# Editing a minibinder against a bacteriocin immunity protein

The target was a bacteriocin immunity protein from Leuconostoc fallax, possibly a single domain of it: MKNKRMDAVLEAFNNAYNDPAAMAFPGIADILTKYQPKMNHTAINRSVISALGHDLHIYALLNLGKTSETVNTLIVALGRSWDQDNFAKGISLTLF

The starting design was an 84-residue minibinder: SRRFYVTAYVDKEKKTLRAIFRDDDGNLIALEIDEEGRVKKAAINSKDPESDLEAAKRIGRILLKILFPNADSDTYFPLSVEVN

Predicted structure:
């Protein structure tokens, strides 16, 4: 995992965690609070990013419209790790 | 052309497809589509919401036809879709 990607995730996480609009959703607040102790340069690793990414992607799939701009930005940042880990396993389609 | 990274989930009980569409520019669209292809819910965080929603609907309807017959409701699928 490269430092630049970890820095982007940490920044996006901090923005969401400190956003009252994000934290007003109990499901979001629970997820972000769960991972907050590991959201630093010492504790962050690929496993933490993958787990947080999974939890937020599932939350967003089940709770449409119950996110914020900061949470959506965090989901996108986490998804780049997802794309690297799952690209060979995923379906690739081209629409003309 | 544009590339969307898609996470799709089939809910067999509700007979719906739910999907999140992301691109490299930070845009995110989330859709819930029923088995007839009707969009039941959408959430959009995008710089061009009208265009991105239409692309996501087109992709979502195609994915519905592919995934709905073959997926369990507890399974999600990472997909990459290029739109020309």
């Amino acid at each position: 995992m490269k430092n630049k990607r970890m820095d982007a995730v940490l920044e996006a996480f901090n923005n969401a965690y400190n956003d009252p609009a994000a934290m007003a959703f109990p499901g979001i607040a629970d997820i972000l609070t769960k991972y907050q102790p590991k959201m630093n340069h010492t504790a962050i690793n690929r496993s933490v990013i993958s787990a947080l990414g999974h939890d937020l992607h599932i939350y967003a799939l089940l709770n449409l419209g119950k996110t914020s701009e900061t949470v959506n930005t965090l989901i996108v940042a986490l998804g780049r790790s997802w794309d690297q880990d799952n690209f060979a396993k995923g379906i690739s389609l081209t629409l003309f | 052309s544009r590339r969307f990274y898609v996470t799709a989930y089939v809910d067999k009980e509700k007979k719906t497809l739910r999907a999140i569409f992301r691109d490299d520019d930070g845009n995110l669209i989330a859709l819930e589509i029923d088995e007839e292809g009707r969009v039941k819910k959408a959430a959009i965080n995008s710089k061009d919401p009208e265009s991105d929603l239409e692309a996501a609907k087109r992709i979502g309807r195609i994915l519905l036809k592919i995934l709905f017959p073959n997926a369990d409701s507890d399974t999600y699928f990472p997909l990459s879709v290029e739109v020309n």

The site comprised helical stretches of the target between His57 and Asn86, adjoining loops, and a strand from Ile91 to Leu95. The starting design had no reliably predicted position on the target. All structures and effects on binding described here were computed, not measured. Each variant was made from, and compared with, the best design up to that point, called the working design.

## Threonine 7 to leucine and proline 78 to tyrosine

These edits, in the binder's first and fifth strands, made binding more likely by the model, and the variant became the working design. A defined complex emerged. Leu7 lay against the target's His57 and Leu61, while Tyr78 met its Trp82, Asn86 and Phe87 and formed a backbone hydrogen bond with its Ile91. Both side chains plausibly buried nonpolar surface, but their shares could not be separated here.

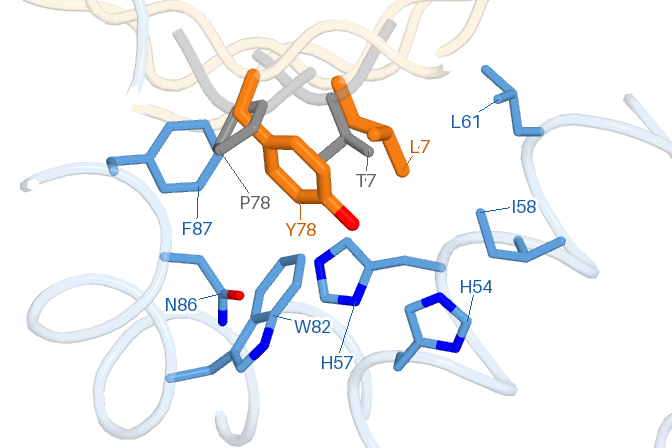
Threonine 7 to leucine and proline 78 to tyrosine near the target's His57, Leu61, Trp82 and Phe87, with old side chains gray, new ones orange and target residues blue. Here and below, any dashes link polar atoms that lie close in one sampled model; the description keeps to bonds found in a majority of the models.

## Leucine 7 to serine

With serine at position 7, the model judged binding far less likely. Leucine had covered the target's His57 and Leu61, and without it no reliable complex remained. A small polar side chain probably could not fill that space.

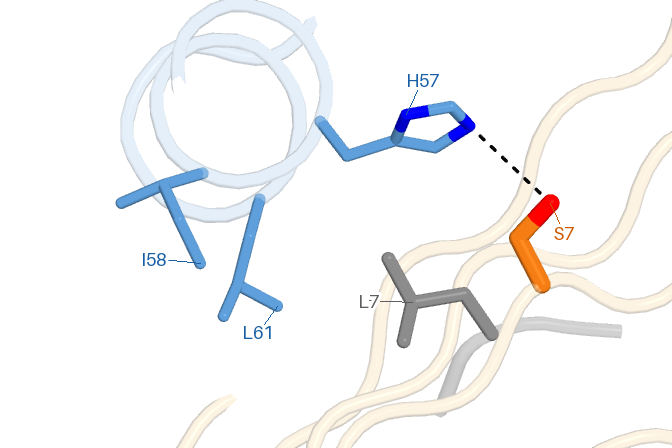
Leucine 7 to serine beside the target's His57, Ile58 and Leu61.

## Leucine 28 to glutamate and lysine 41 to tyrosine

Editing the third and fourth strands together lowered the predicted likelihood of binding. Leu28 had rested on the target's Ile75 and Val76, whereas glutamate found no steady partner. Tyr41 kept lysine's contact with the target's Leu64 and added Gly65. A salt bridge from binder Arg22 to target Asp83 also vanished. Lost hydrophobic packing may have contributed, though neither edit was tested alone.

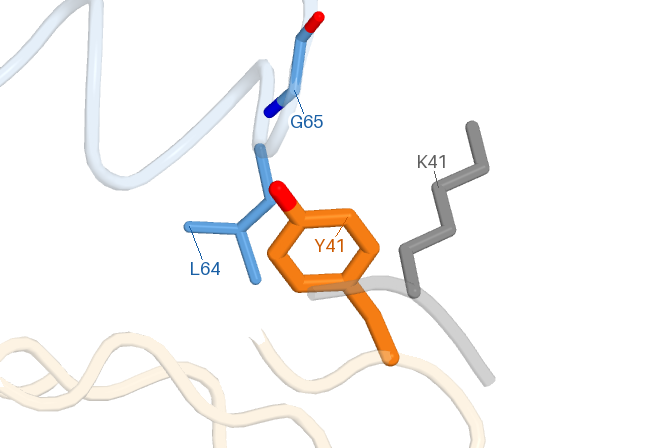
Lysine 41 to tyrosine beside the target's Leu64 and Gly65.

## Tyrosine 5 to glycine

Glycine at this first-strand position left the binder less likely to bind, by the model. Tyrosine had leaned on the target's Asp83 and Phe87, but glycine only grazed Asp83. New contacts elsewhere apparently did not make up for the missing side chain.

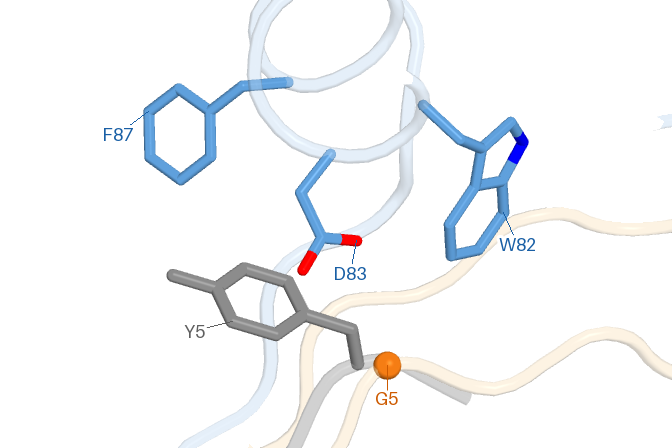
Tyrosine 5 to glycine near the target's Trp82, Asp83 and Phe87.

## Tyrosine 5 to arginine

Arginine at the same position raised the modelled likelihood of binding and was carried forward. It touched the target's Asp83 and Phe87, just as tyrosine had. Its long side chain may have preserved the packing while bringing positive charge near the aspartate, although no salt bridge between them appeared in this variant.

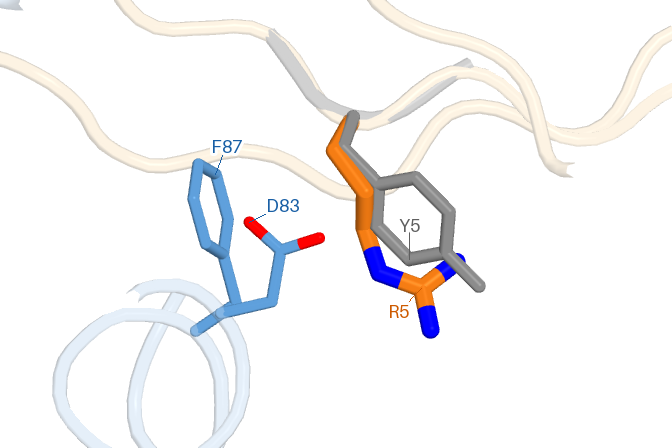
Tyrosine 5 to arginine beside the target's Asp83 and Phe87.

## Isoleucine 62 to glutamate

This edit in the binder's helix gave a variant the model considered less likely to bind. Both residues touched the target's Leu95, but a carboxylate is a poor neighbour for leucine, which may explain the decline.

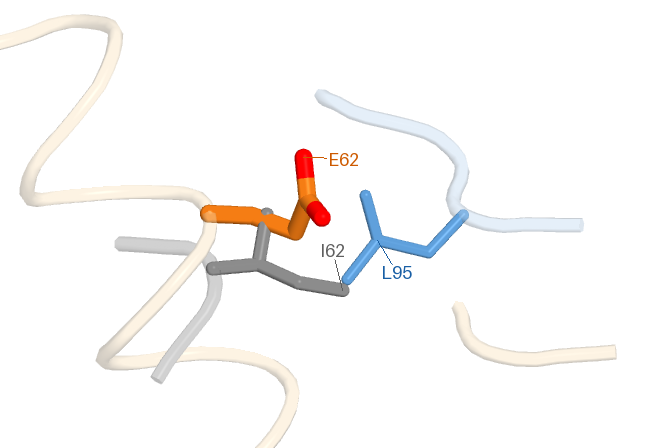
Isoleucine 62 to glutamate beside the target's Leu95.

## Asparagine 45 to methionine and tyrosine 76 to arginine

Binding became far less likely, by the model, with this pair, and no dependable complex was predicted. Asn45, in the fourth strand, had touched the target's Asn72 and hydrogen-bonded to its Thr73. Tyr76, in a loop, had covered the target's Ile58, Leu61 and Leu62. Either removing a polar partner or bringing charge to a hydrophobic patch could have been responsible.

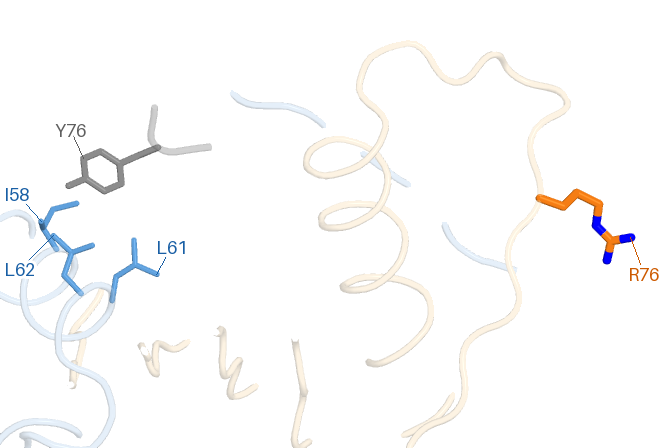
Tyrosine 76 to arginine, overlaid on the earlier design's pose, near the target's Ile58, Leu61 and Leu62.

## Tyrosine 78 to proline

Restoring the original proline reduced the predicted chance of binding. It retained contact with the target's Asn86 and Phe87 and the backbone bond to Ile91, but did not reach Trp82. This suggested that tyrosine helped in its own right, probably through aromatic packing.

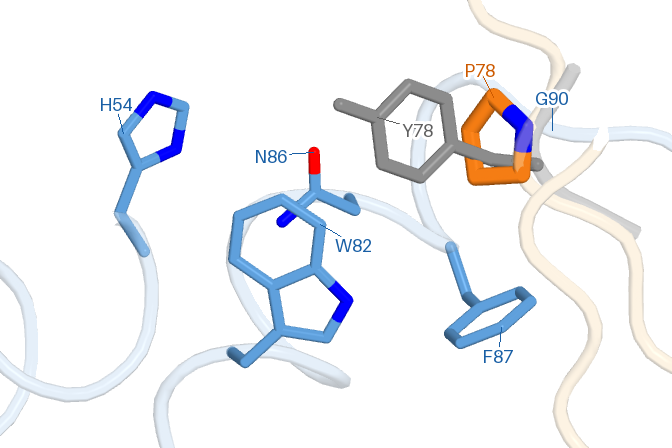
Tyrosine 78 to proline near the target's Trp82, Asn86 and Phe87.

## Arginine 22 to isoleucine

The model rated the binder far less likely to bind with isoleucine in this second-strand position. Arginine had hydrogen-bonded to the target's His57, touched Gly79 and formed a salt bridge with Asp83. Isoleucine offered neither the reach nor the charge, which probably explained why the complex could no longer be placed reliably.

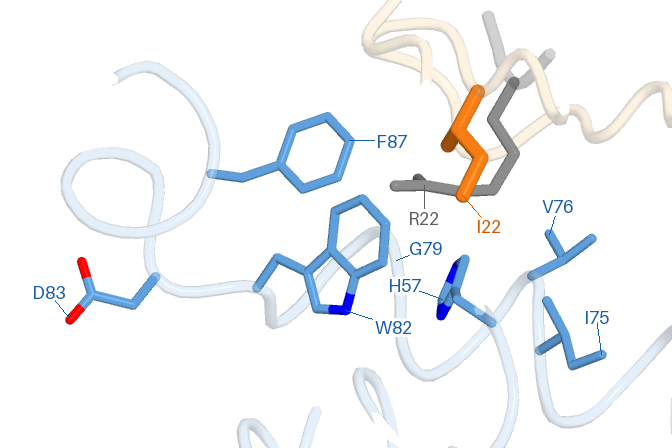
Arginine 22 to isoleucine near the target's His57, Gly79 and Asp83.

## Leucine 79 to valine

Valine in the fifth strand made the variant more likely to bind, by the model, and joined the working design. Leucine had touched only the target's Ile91, while valine also met Leu93. Valine's preference for strand geometry may have helped seat this segment against the target's strand.

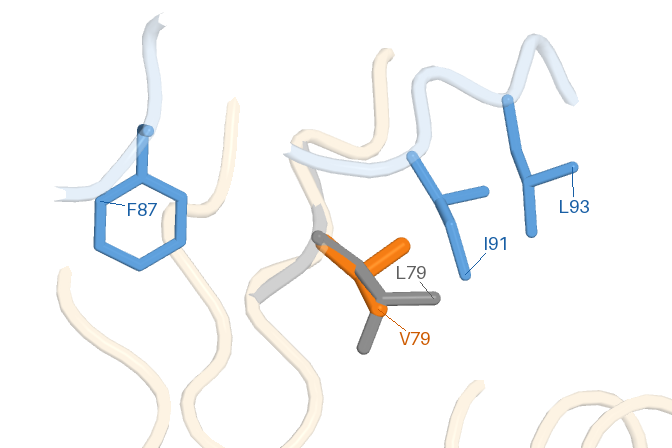
Leucine 79 to valine near the target's Phe87, Ile91 and Leu93.

## Tyrosine 76 to phenylalanine and tyrosine 78 to lysine

Replacing both tyrosines sharply lowered the predicted likelihood of binding. Phe76 kept the target's Ile58 and Leu61 but exchanged Leu62 for Phe87. Lys78 still touched the target's Trp82 but left Asn86 and Phe87. Both formed new backbone bonds to the target's Lys89. The segment seemed to have settled into a poorer arrangement despite these bonds, and neither edit could be singled out.

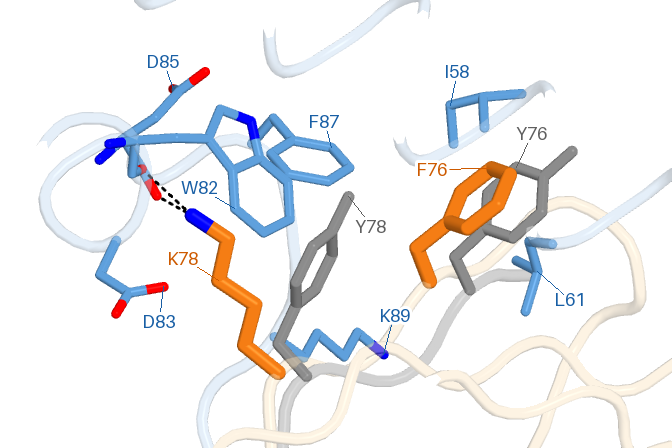
Tyrosine 76 to phenylalanine and tyrosine 78 to lysine near the target's Leu61, Trp82, Phe87 and Lys89.

## Arginine 22 to tyrosine

With tyrosine at position 22, the design was much less likely to bind in the model. The hydrogen bond to the target's His57 and the packing on Val76 and Gly79 survived, but the salt bridge to Asp83 did not. Taken with the isoleucine variant, this pointed to arginine's charge as the important feature.

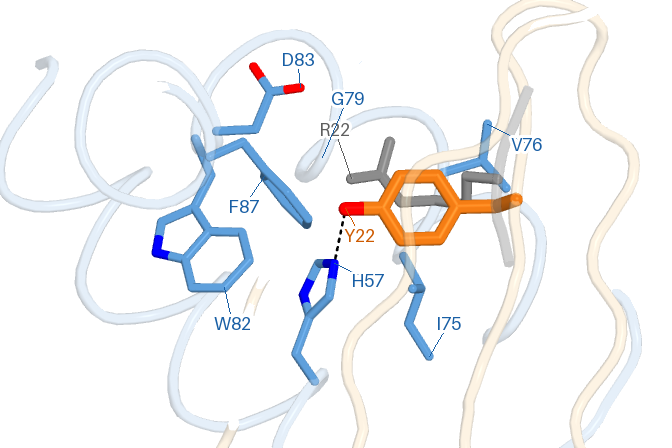
Arginine 22 to tyrosine near the target's His57, Val76, Gly79 and Asp83.

## Aspartate 24 to lysine and isoleucine 62 to glutamate

Together, these loop and helix edits made predicted binding less likely. Neither residue at position 24 held a steady target contact, and Glu62 again took isoleucine's place against the target's Leu95. The glutamate was the likelier cause, having been unfavorable alone.

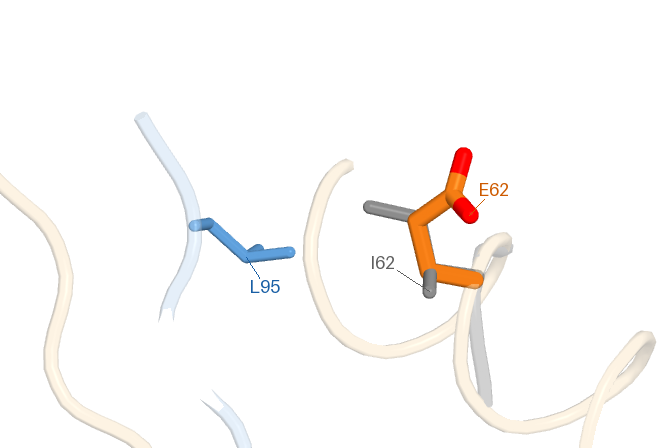
Isoleucine 62 to glutamate next to the target's Leu95.

## Valine 81 to tyrosine

The modelled chance of binding fell steeply with this fifth-strand edit. Tyrosine touched the target's Leu93 and Leu95 as valine had, but binder Arg58 lost its hydrogen bond to the backbone of target Phe96. The ring may have been too bulky for this end of the interface.

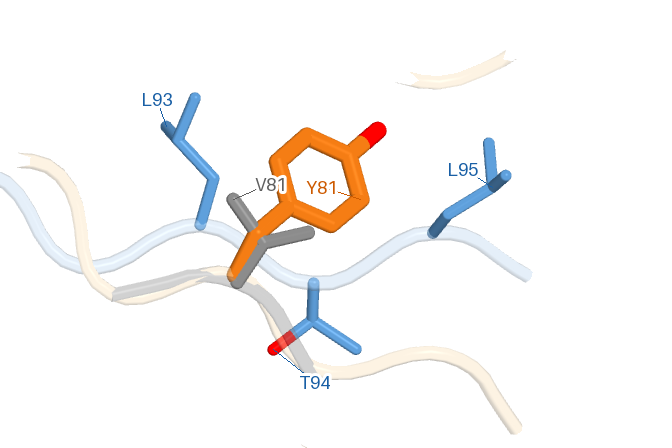
Valine 81 to tyrosine beside the target's Leu93, Thr94 and Leu95.

## Isoleucine 62 to arginine

Arginine at position 62 was less likely to bind than isoleucine, by the model. It kept the contact with the target's Leu95. Since both charges had now fared worse, the position appeared to prefer a nonpolar side chain.

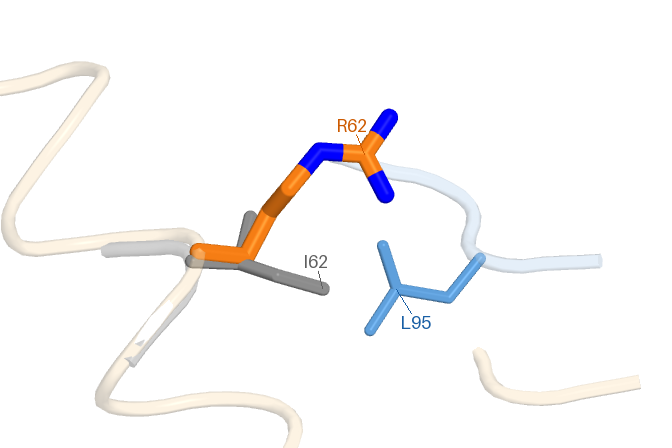
Isoleucine 62 to arginine beside the target's Leu95.

## Arginine 18 to lysine and glutamate 32 to aspartate

These conservative edits in the second and third strands made binding far less likely in the model. Arg18 had touched the target's Leu61 and Leu64 and hydrogen-bonded to the backbone of Leu62, whereas lysine retained only Leu61. Asp32 lay against the target's Leu64, which glutamate had merely brushed. These shifts did not clearly explain so large a decline.

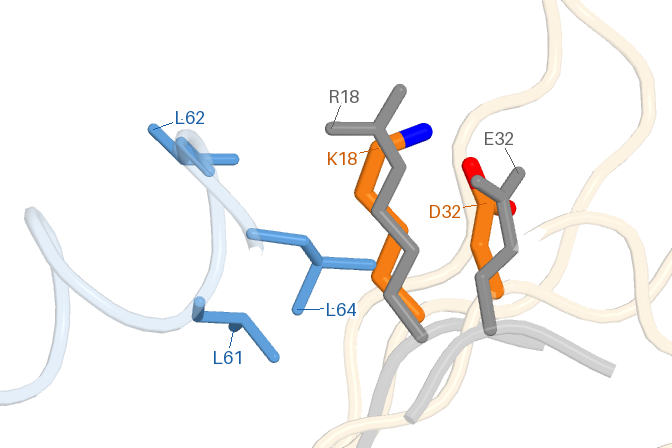
Arginine 18 to lysine and glutamate 32 to aspartate near the target's Leu61, Leu62 and Leu64.

## Arginine 18 to lysine, isoleucine 20 to leucine and glutamate 82 to threonine

By the model, this variant was more likely to bind, and all three edits were kept. In the second strand, Lys18 touched the target's Leu61 and Leu62, and Leu20 preserved isoleucine's contacts with His57, Ala60 and Leu61. In the fifth, Thr82 maintained the backbone bonds to the target's Leu93 and Leu95. Binder Arg5 also gained a salt bridge to target Asp83. No single edit could be credited, but Lys18 was evidently tolerable in this combination.

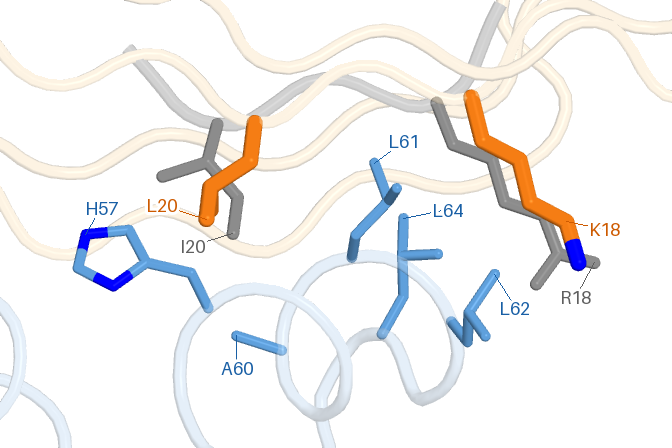
Arginine 18 to lysine and isoleucine 20 to leucine near the target's His57, Ala60, Leu61 and Leu62.

## Tyrosine 78 to histidine, serine 80 to aspartate and valine 81 to methionine

Three edits along the fifth strand lowered the predicted likelihood of binding. Each new residue kept its predecessor's target partners, including the backbone bonds from position 80 to Ile91 and Leu93, though binder Ile66 lost touch with target Leu93. The contacts explained little, but aspartate's poor fit to strand geometry was one possible factor.

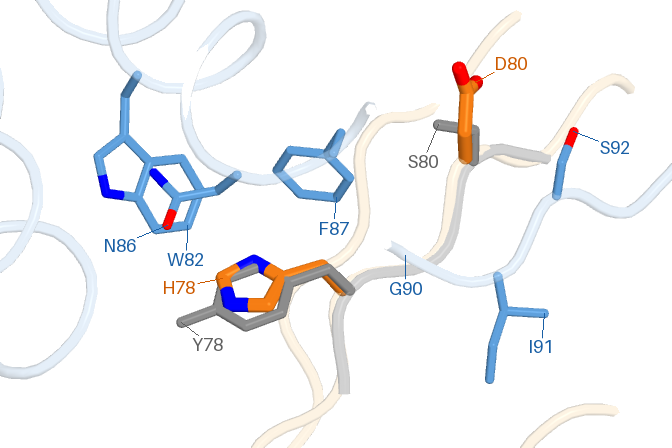
Tyrosine 78 to histidine and serine 80 to aspartate near the target's Trp82, Phe87, Ile91 and Ser92.

## The final design and what the target wants

The best design overall carried Arg5, Leu7, Lys18, Leu20, Tyr78, Val79 and Thr82. It had a confidently predicted interface and was far more likely to bind, by the model, than the start.

Its sequence was: SRRFRVLAYVDKEKKTLKALFRDDDGNLIALEIDEEGRVKKAAINSKDPESDLEAAKRIGRILLKILFPNADSDTYFYVSVTVN

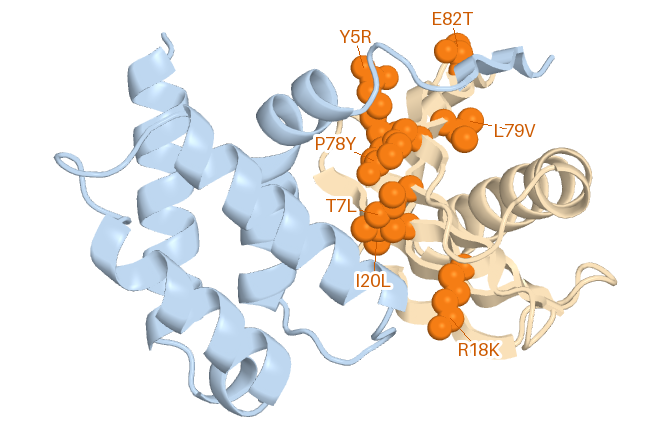
The final complex, with the target pale blue, the binder pale orange and side chains that differ from the start as orange spheres.

The predictions favored a binder that paired with the target's strand from Ile91 to Leu95 through backbone hydrogen bonds at positions 78, 80, 82 and 84. Compact nonpolar side chains suited that region: binder Val79, Val81 and Ile62.

Against the target's helices, the model preferred leucine at binder position 7, beside His57 and Leu61, and tyrosine at 78, beside Trp82 and Phe87. Binder Leu20, Leu28 and Tyr76 added hydrophobic cover, though none was tested alone. The target's Asp83 was best served by arginines at binder positions 22 and 5.

The predictions argued against small residues at binder positions 5 and 7, loss of the charge at 22, either charge at 62, proline at 78 and a bulky ring at 81.